# Reading a minibinder interface on nucleoid-associated protein COX48_04675

The starting design is a two-helix minibinder lying across the bacterial nucleoid-associated protein COX48_04675, mainly against its helices and loops. All structures and binding effects here are computed, so however believable they look, none has been measured.

Target: MKQAQEMQKKMEETQEKLKDIIVDASTGGGMVTVKMNCKMDVIDIDIKEEVIKAEDKEILKDLLISAFNEAKRKAESVAQENIGKITGGMNLPGL

Starting binder: SEEALEELEEAVGEYLSGFLEAQRAADKAARRLMRLVLEAVDEGDLEALKEVVEHAEEIFEEADEKHEALDEKEKRVAEAWEEYEEAEEND

Co-folded model of the target and the binder:
């Protein structure tokens, strides 16, 4: 009974932790920054005015894609690590 | 007992499957958001870009619902775990 309640609390804490862990990636020397939490929500996209005003929009698109993919990779890695701790902490036969 | 362990393993599997489903829904929402952002950039439509960013939360509503549904799966794991512990006490 106590162990089951502690595990439920740990699962709830992990879900809140993943929501609160913010990863980011910046490209173009900081011209584009994408922030995500580890539940894969995009939290913020910051684009500097200089790159918005640039006539070469392909540069802006490349910076956005690169920042997004890197932030996503970081978030996926953190989420996988934390969910693995939940299953490893259960110490169940056959798991 | 073996039956209690099997039910616990099933509840854990459903929790993990639900978590992965929620993560995939959020990833899909994030990719959709990025496509809208890139489309607005490609068209040179600064007002569309602002609106996409301002309304991003709506794109994530389905993923948020799937993450919230994990609360029920967590409770089911805890209940199955409690039943497993009780079955082991009677051995």
């Amino acid at each position: 009974m106590k162990q089951a309640q502690e595990m439920q609390k740990k699962m709830e804490e992990t879900q809140e932790k993943l929501k609160d862990i913010i990863v980011d990636a910046s490209t173009g020397g900081g011209m584009v920054t994408v922030k995500m939490n580890c539940k894969m929500d995009v939290i913020d996209i910051d684009i500097k005015e200089e790159v918005i005003k640039a006539e070469d929009k392909e540069i802006l698109k490349d910076l956005l894609i690169s920042a997004f993919n890197e932030a996503k990779r970081k978030a996926e890695s953190v989420a996988q690590e934390n969910i693995g701790k939940i299953t490893g902490g259960m110490n169940l036969p056959g798991l | 007992s073996e039956e209690a362990l099997e039910e616990l393993e099933e509840a854990v599997g459903e929790y993990l499957s639900g978590f992965l489903e929620a993560q995939r829904a959020a990833d899909k929402a994030a990719r959709r958001l990025m496509r809208l952002v890139l489309e607005a950039v490609d068209e040179g439509d600064l007002e569309a870009l602002k609106e996409v960013v301002e309304h991003a939360e709506e794109i994530f509503e389905e993923a948020d619902e799937k993450h919230e549904a994990l609360d029920e799966k967590e409770k089911r794991v805890a209940e199955a775990w409690e039943e497993y512990e009780e079955a082991e006490e009677n051995d």

Binder helix 1 runs from the target's C-terminal tail, past I83 and F68, to the helix carrying K61. Helix 2 returns past the target's M40 loop to its N-terminus. Each mutant is built on, and compared with, the best design so far, called the template.

## 1. V12->Y and L20->N

Binder V12 rests on target M90, while L20 has no steady partner. The mutant is predicted to stick better than the template, so both mutations carry forward.

Y12 reaches target M7, T87 and L95, whereas N20 only grazes Q80. The larger ring plausibly fills a mostly nonpolar space, though the pair shares the credit.

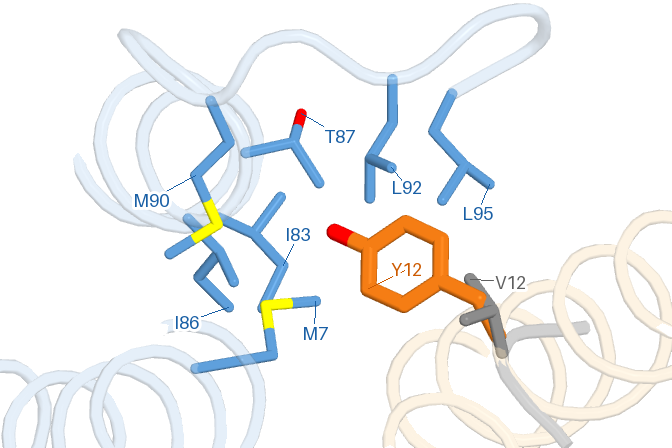
V12->Y near target M7, T87, M90 and L95, with the old side chain gray, the new one orange and target residues blue. Each close-up shows one of several predicted models, with close polar atoms joined by dashes; a bond that most other predictions lack is treated as absent in the text.

## 2. M34->E

In the template, M34 lies against target I65 and F68. With glutamate in place, predicted binding is better, and E34 is kept.

E34 retains only F68, while binder V53 picks up target I45. An acid may suit this lysine-bearing region, but no new salt bridge appears, so the contacts leave the gain largely unexplained.

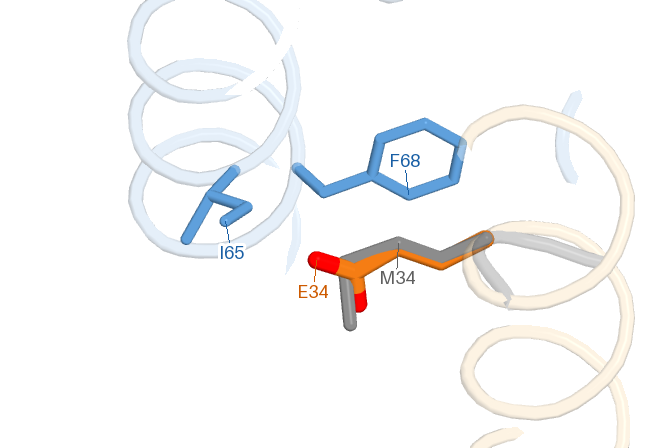
M34->E beside target I65 and F68.

## 3. E34->Y and E85->A

E34 touches target F68, and E85 hydrogen-bonds to the backbone of target M1, Q3 and A4. When both mutations are introduced, modelled binding declines sharply.

Y34 still meets F68, but A85 holds nothing steadily. Glutamate is well suited to capping the free backbone NH groups at the start of a helix, and losing that cap is a likely cost.

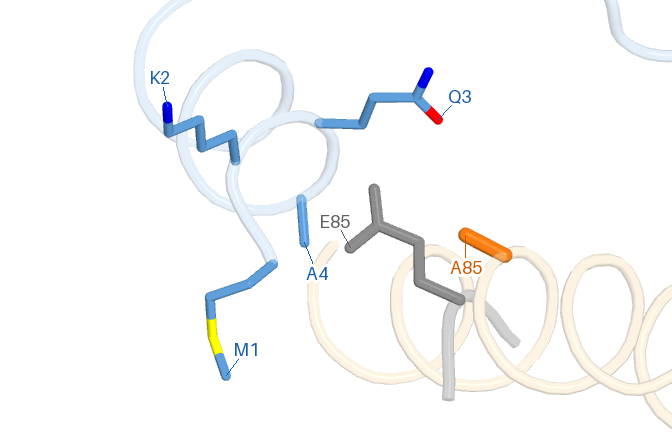
E85->A beside target M1, K2, Q3 and A4.

## 4. F60->Y and A78->P

F60 sits on target D41 and V42, and A78 on target Q8. This pair gives a much looser predicted binder than the template.

Y60 adds hydrogen bonds to the target backbone at M40 and V42, and P78 still touches Q8. Proline may disrupt helix 2, though the tyrosine could also contribute.

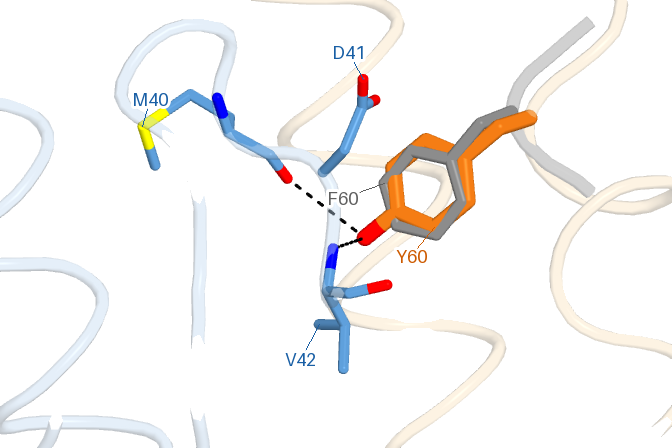
F60->Y beside target M40, D41 and V42.

## 5. Y12->L and V41->Q

Y12 contacts target M7, I86, T87 and L95, while V41 leans on target L60 and K61. The mutant is expected to stick far worse than the template.

The complex cannot be placed reliably, so there are no new contacts to interpret. Either shrinking the ring or putting a polar group against L60 could be responsible.

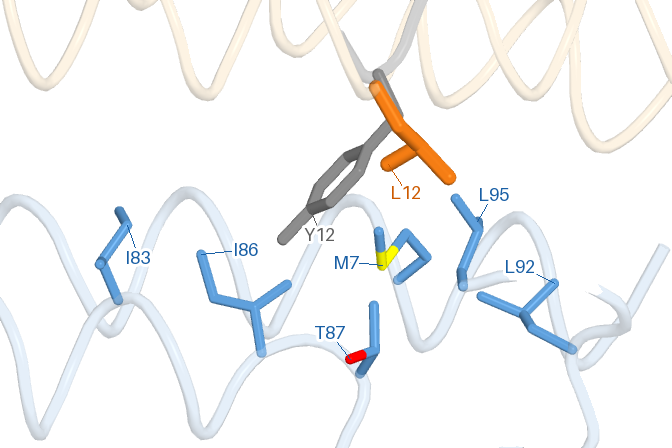
Y12->L, overlaid on the template's pose, near target M7, I86, T87 and L95.

## 6. F19->V and E85->M

F19 spans target L18 and I83, and E85 caps the target's first helix. With these two in place, computed binding is much worse.

V19 reaches only I83, and M85 just brushes Q3. Binder Q23 also loses its hold on target C38 and K39. Valine seems too short to bridge the patch, and methionine cannot replace the cap, so both are suspects.

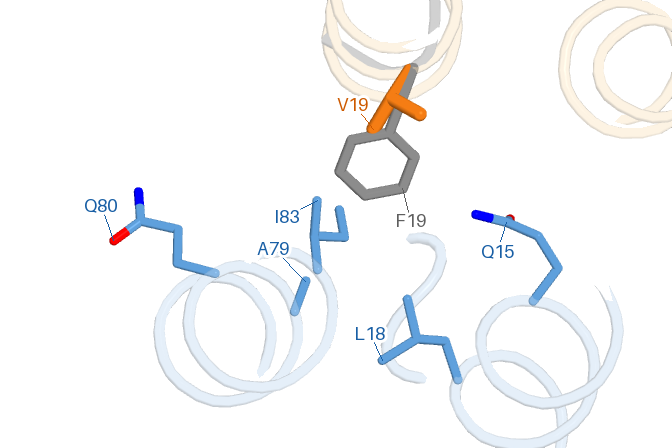
F19->V near target L18 and I83.

## 7. Y12->N and D64->H

Y12 occupies its site by target T87 and L95, while D64 sits near the like-charged target D41. On introducing both mutations, predicted binding drops steeply.

H64 hydrogen-bonds to target D41 and the K39 backbone, which looks helpful. However, N12 hardly reaches L95, and binder V77 and W81 lose target M7. The missing ring probably outweighs any local gain.

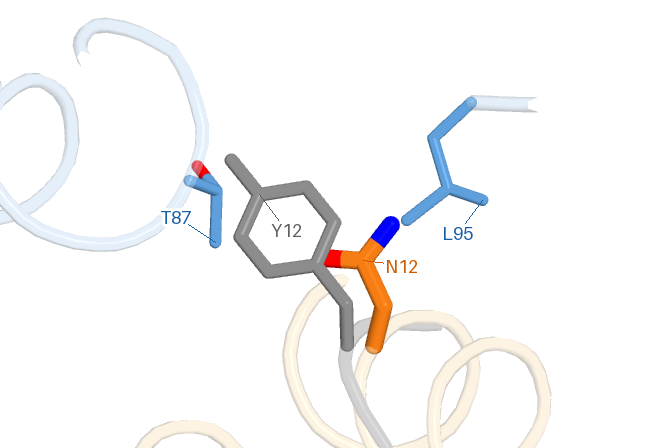
Y12->N near target T87 and L95, with the old binder overlaid on the new pose.

## 8. L8->H and E85->Q

L8 only skims target L92, while E85 bonds to three target backbone positions. The result is a looser binder than the template in the prediction.

H8 finds target M7. Q85 bonds to Q3 and the M1 backbone but loses the backbone bonds to Q3 and A4. A neutral amide may make a poorer cap, although histidine's effect cannot be separated out.

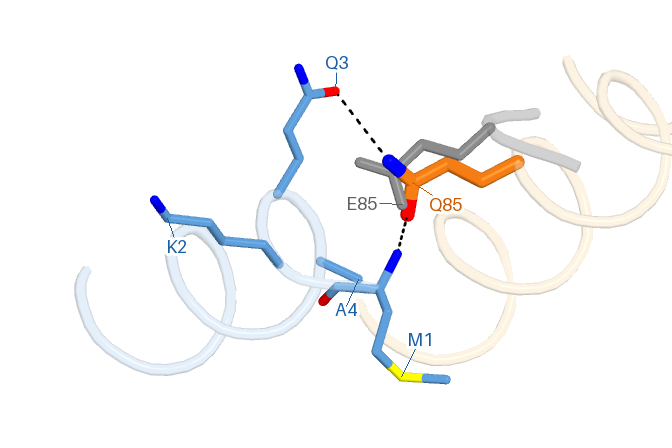
E85->Q beside target M1, K2, Q3 and A4.

## 9. A26->G and W81->L

A26 touches target M40, and W81 covers target Q3, A4, M7, M90 and L92. The binder bearing both is predicted to stick better and becomes the template.

G26 nearly lets go of M40, and L81 keeps everything except M90. Meanwhile, binder F60 gains target M40 and N20 hydrogen-bonds to target Q80. Smaller side chains may let the helices settle more comfortably, but neither mutation is tested alone.

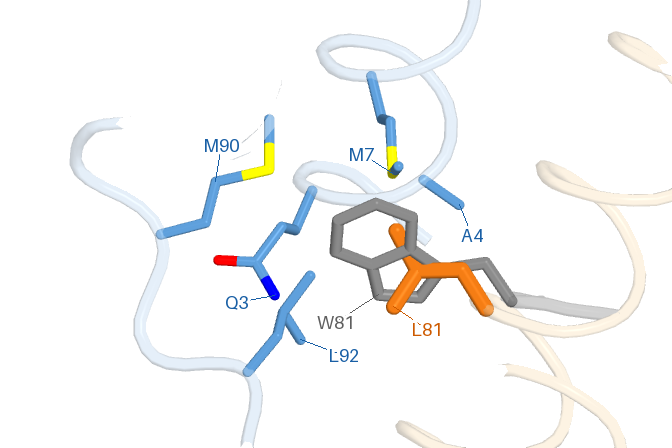
W81->L among target Q3, A4, M7, M90 and L92.

## 10. E34->Q and F60->Y

E34 rests on target F68, and F60 now covers target M40, D41 and V42. With both replaced, the binder is expected to bind worse.

Q34 keeps F68. Y60 again makes backbone hydrogen bonds but gives up packing on V42, while binder L33 loses target I45 and F68. The hydroxyl may disturb the nonpolar fit, or the charge at 34 may matter.

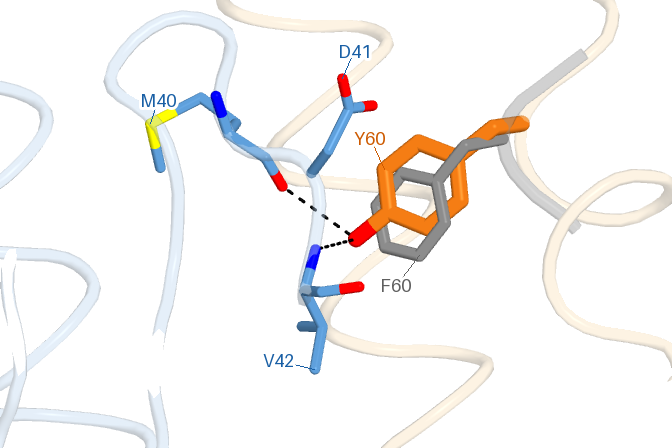
F60->Y against target M40, D41 and V42.

## 11. Y12->Q and L81->Y

Y12 and L81 both touch target M7, with Y12 also reaching L95 and L81 reaching L92. When the pair goes in, modelled binding falls a long way.

Q12 has no steady contact. Y81 hydrogen-bonds to target Q3 but loses L92. Every mutant lacking Y12 has dropped sharply, which implicates that ring, although each carries a second mutation.

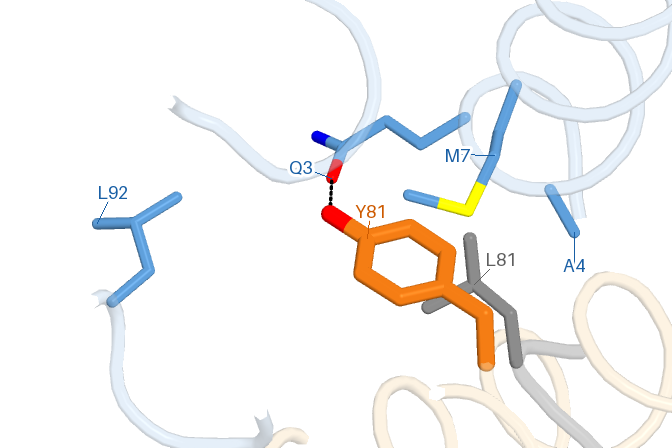
L81->Y near target Q3, A4, M7 and L92.

## 12. A78->V

A78 contacts target Q8. Valine makes about as tight a predicted binder as the template, and is not adopted.

V78 meets the same glutamine, so the extra bulk apparently finds nothing more to grip.

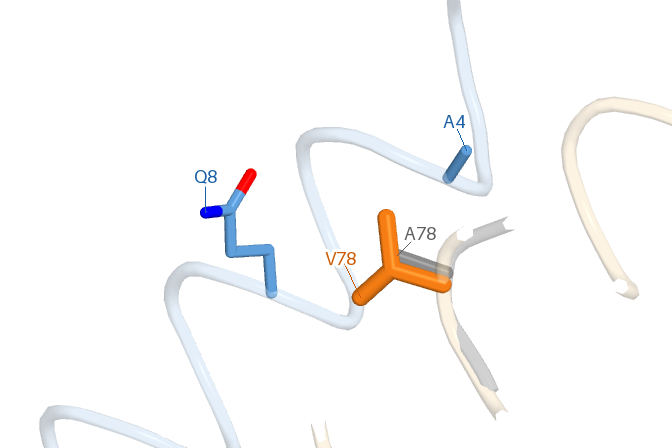
A78->V near target A4 and Q8.

## 13. Q23->R

Q23 hydrogen-bonds to target E76 and the backbone of target C38. The arginine mutant is predicted to stick far worse.

R23 forms a salt bridge with E76, but the C38 bond disappears, as does the bond from binder N20 to target Q80. This single mutation suggests that glutamine's length and bonding geometry matter more here than complementary charge.

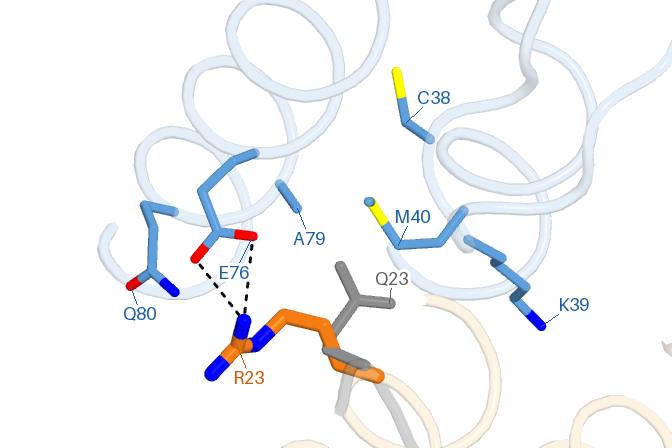
Q23->R near target C38, E76 and Q80.

## 14. E82->A

E82 makes only glancing contact with target M1 and A4. With alanine there, computed binding is about the same, and the template stays.

A82 still brushes A4. The glutamate presumably contributes little.

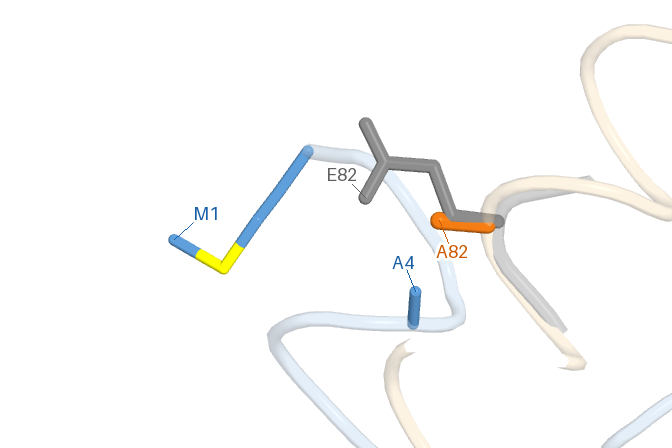
E82->A near target M1 and A4.

## 15. E74->Q and A78->V

E74 lies on target M11, close to the like-charged E12, while A78 touches target Q8. With both introduced, predicted binding holds roughly steady, and neither is kept.

Q74 retains M11 without the repulsion, and V78 retains Q8. Since valine alone is neutral, that repulsion probably costs little.

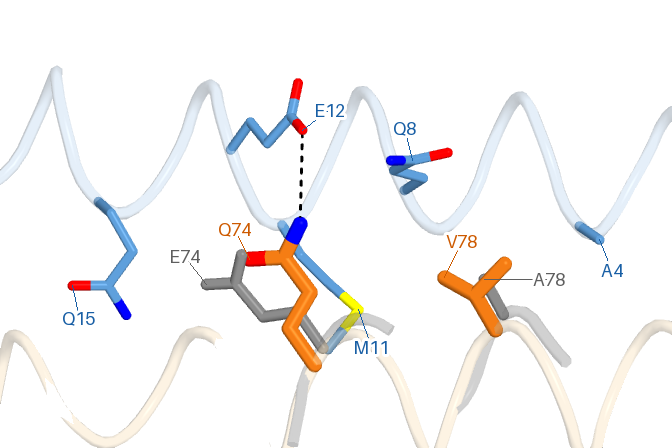
E74->Q and A78->V near target Q8, M11 and E12.

## 16. D27->E and E74->Q

D27 forms a salt bridge with target K72, and E74 touches target M11. The mutant is modelled as about equal to the template, which is retained.

Q74 keeps M11. E27 leaves K72, touches target M40 and approaches the acidic E76, while binder E34 takes over the salt bridge. That exchange may explain the even result.

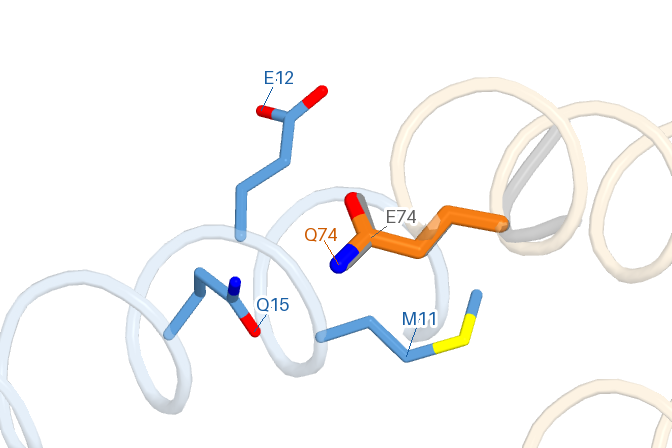
E74->Q near target M11, E12 and Q15.

## 17. K28->R

Binder K28 has no steady target contact. The arginine version is expected to stick about as well, leaving the template unchanged.

R28 also finds no partner, as one might expect away from the interface.

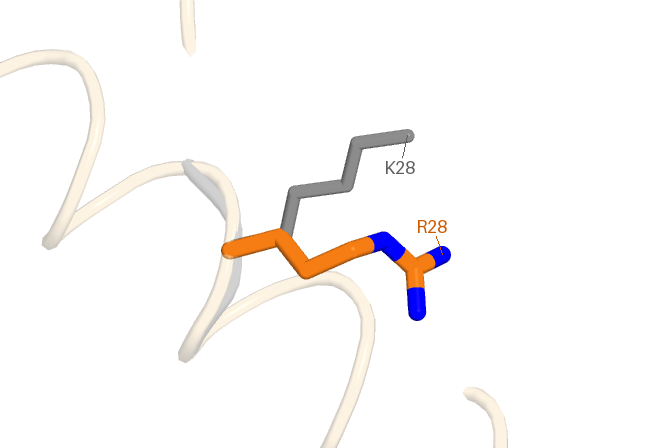
K28->R, with no target residue close enough to be drawn.

## What this target wants

The best design is mutant 9, carrying V12->Y, L20->N, A26->G, M34->E and W81->L. It is predicted to bind far better than the start, with a confidently modelled interface.

Final binder: SEEALEELEEAYGEYLSGFNEAQRAGDKAARRLERLVLEAVDEGDLEALKEVVEHAEEIFEEADEKHEALDEKEKRVAEALEEYEEAEEND

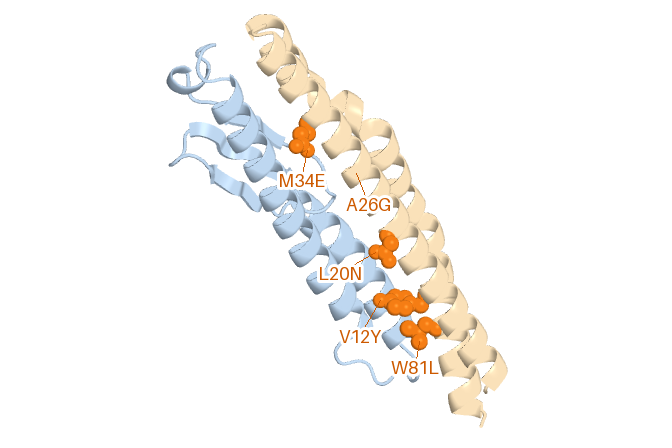
The final complex, with the target pale blue, the binder pale orange and side chains that differ from the start as orange spheres.

The predictions favor aromatic rings at three binder positions: Y12 against target M7, I86, T87 and L95, F19 across L18 and I83, and F60 on the M40 loop. Leucine at 81 and glycine at 26 are favored as a pair. Binder L33, V37, L38 and V41 supply further nonpolar packing, though their individual importance is untested.

The preferred polar groups are specific: glutamine at 23 for target C38 and E76, glutamate at 34 beside F68, and glutamate at 85 by the target's N-terminus. Only the first two are supported by single mutations. Binder positions 28, 74, 78 and 82 tolerate the modest substitutions tried.

The predictions argue against arginine at 23 and, from paired mutations, against shrinking Y12 or F19, replacing E85, adding a hydroxyl to F60 or putting proline in helix 2. On this target, a new hydrogen bond or salt bridge is a poor guide unless the surrounding contacts survive.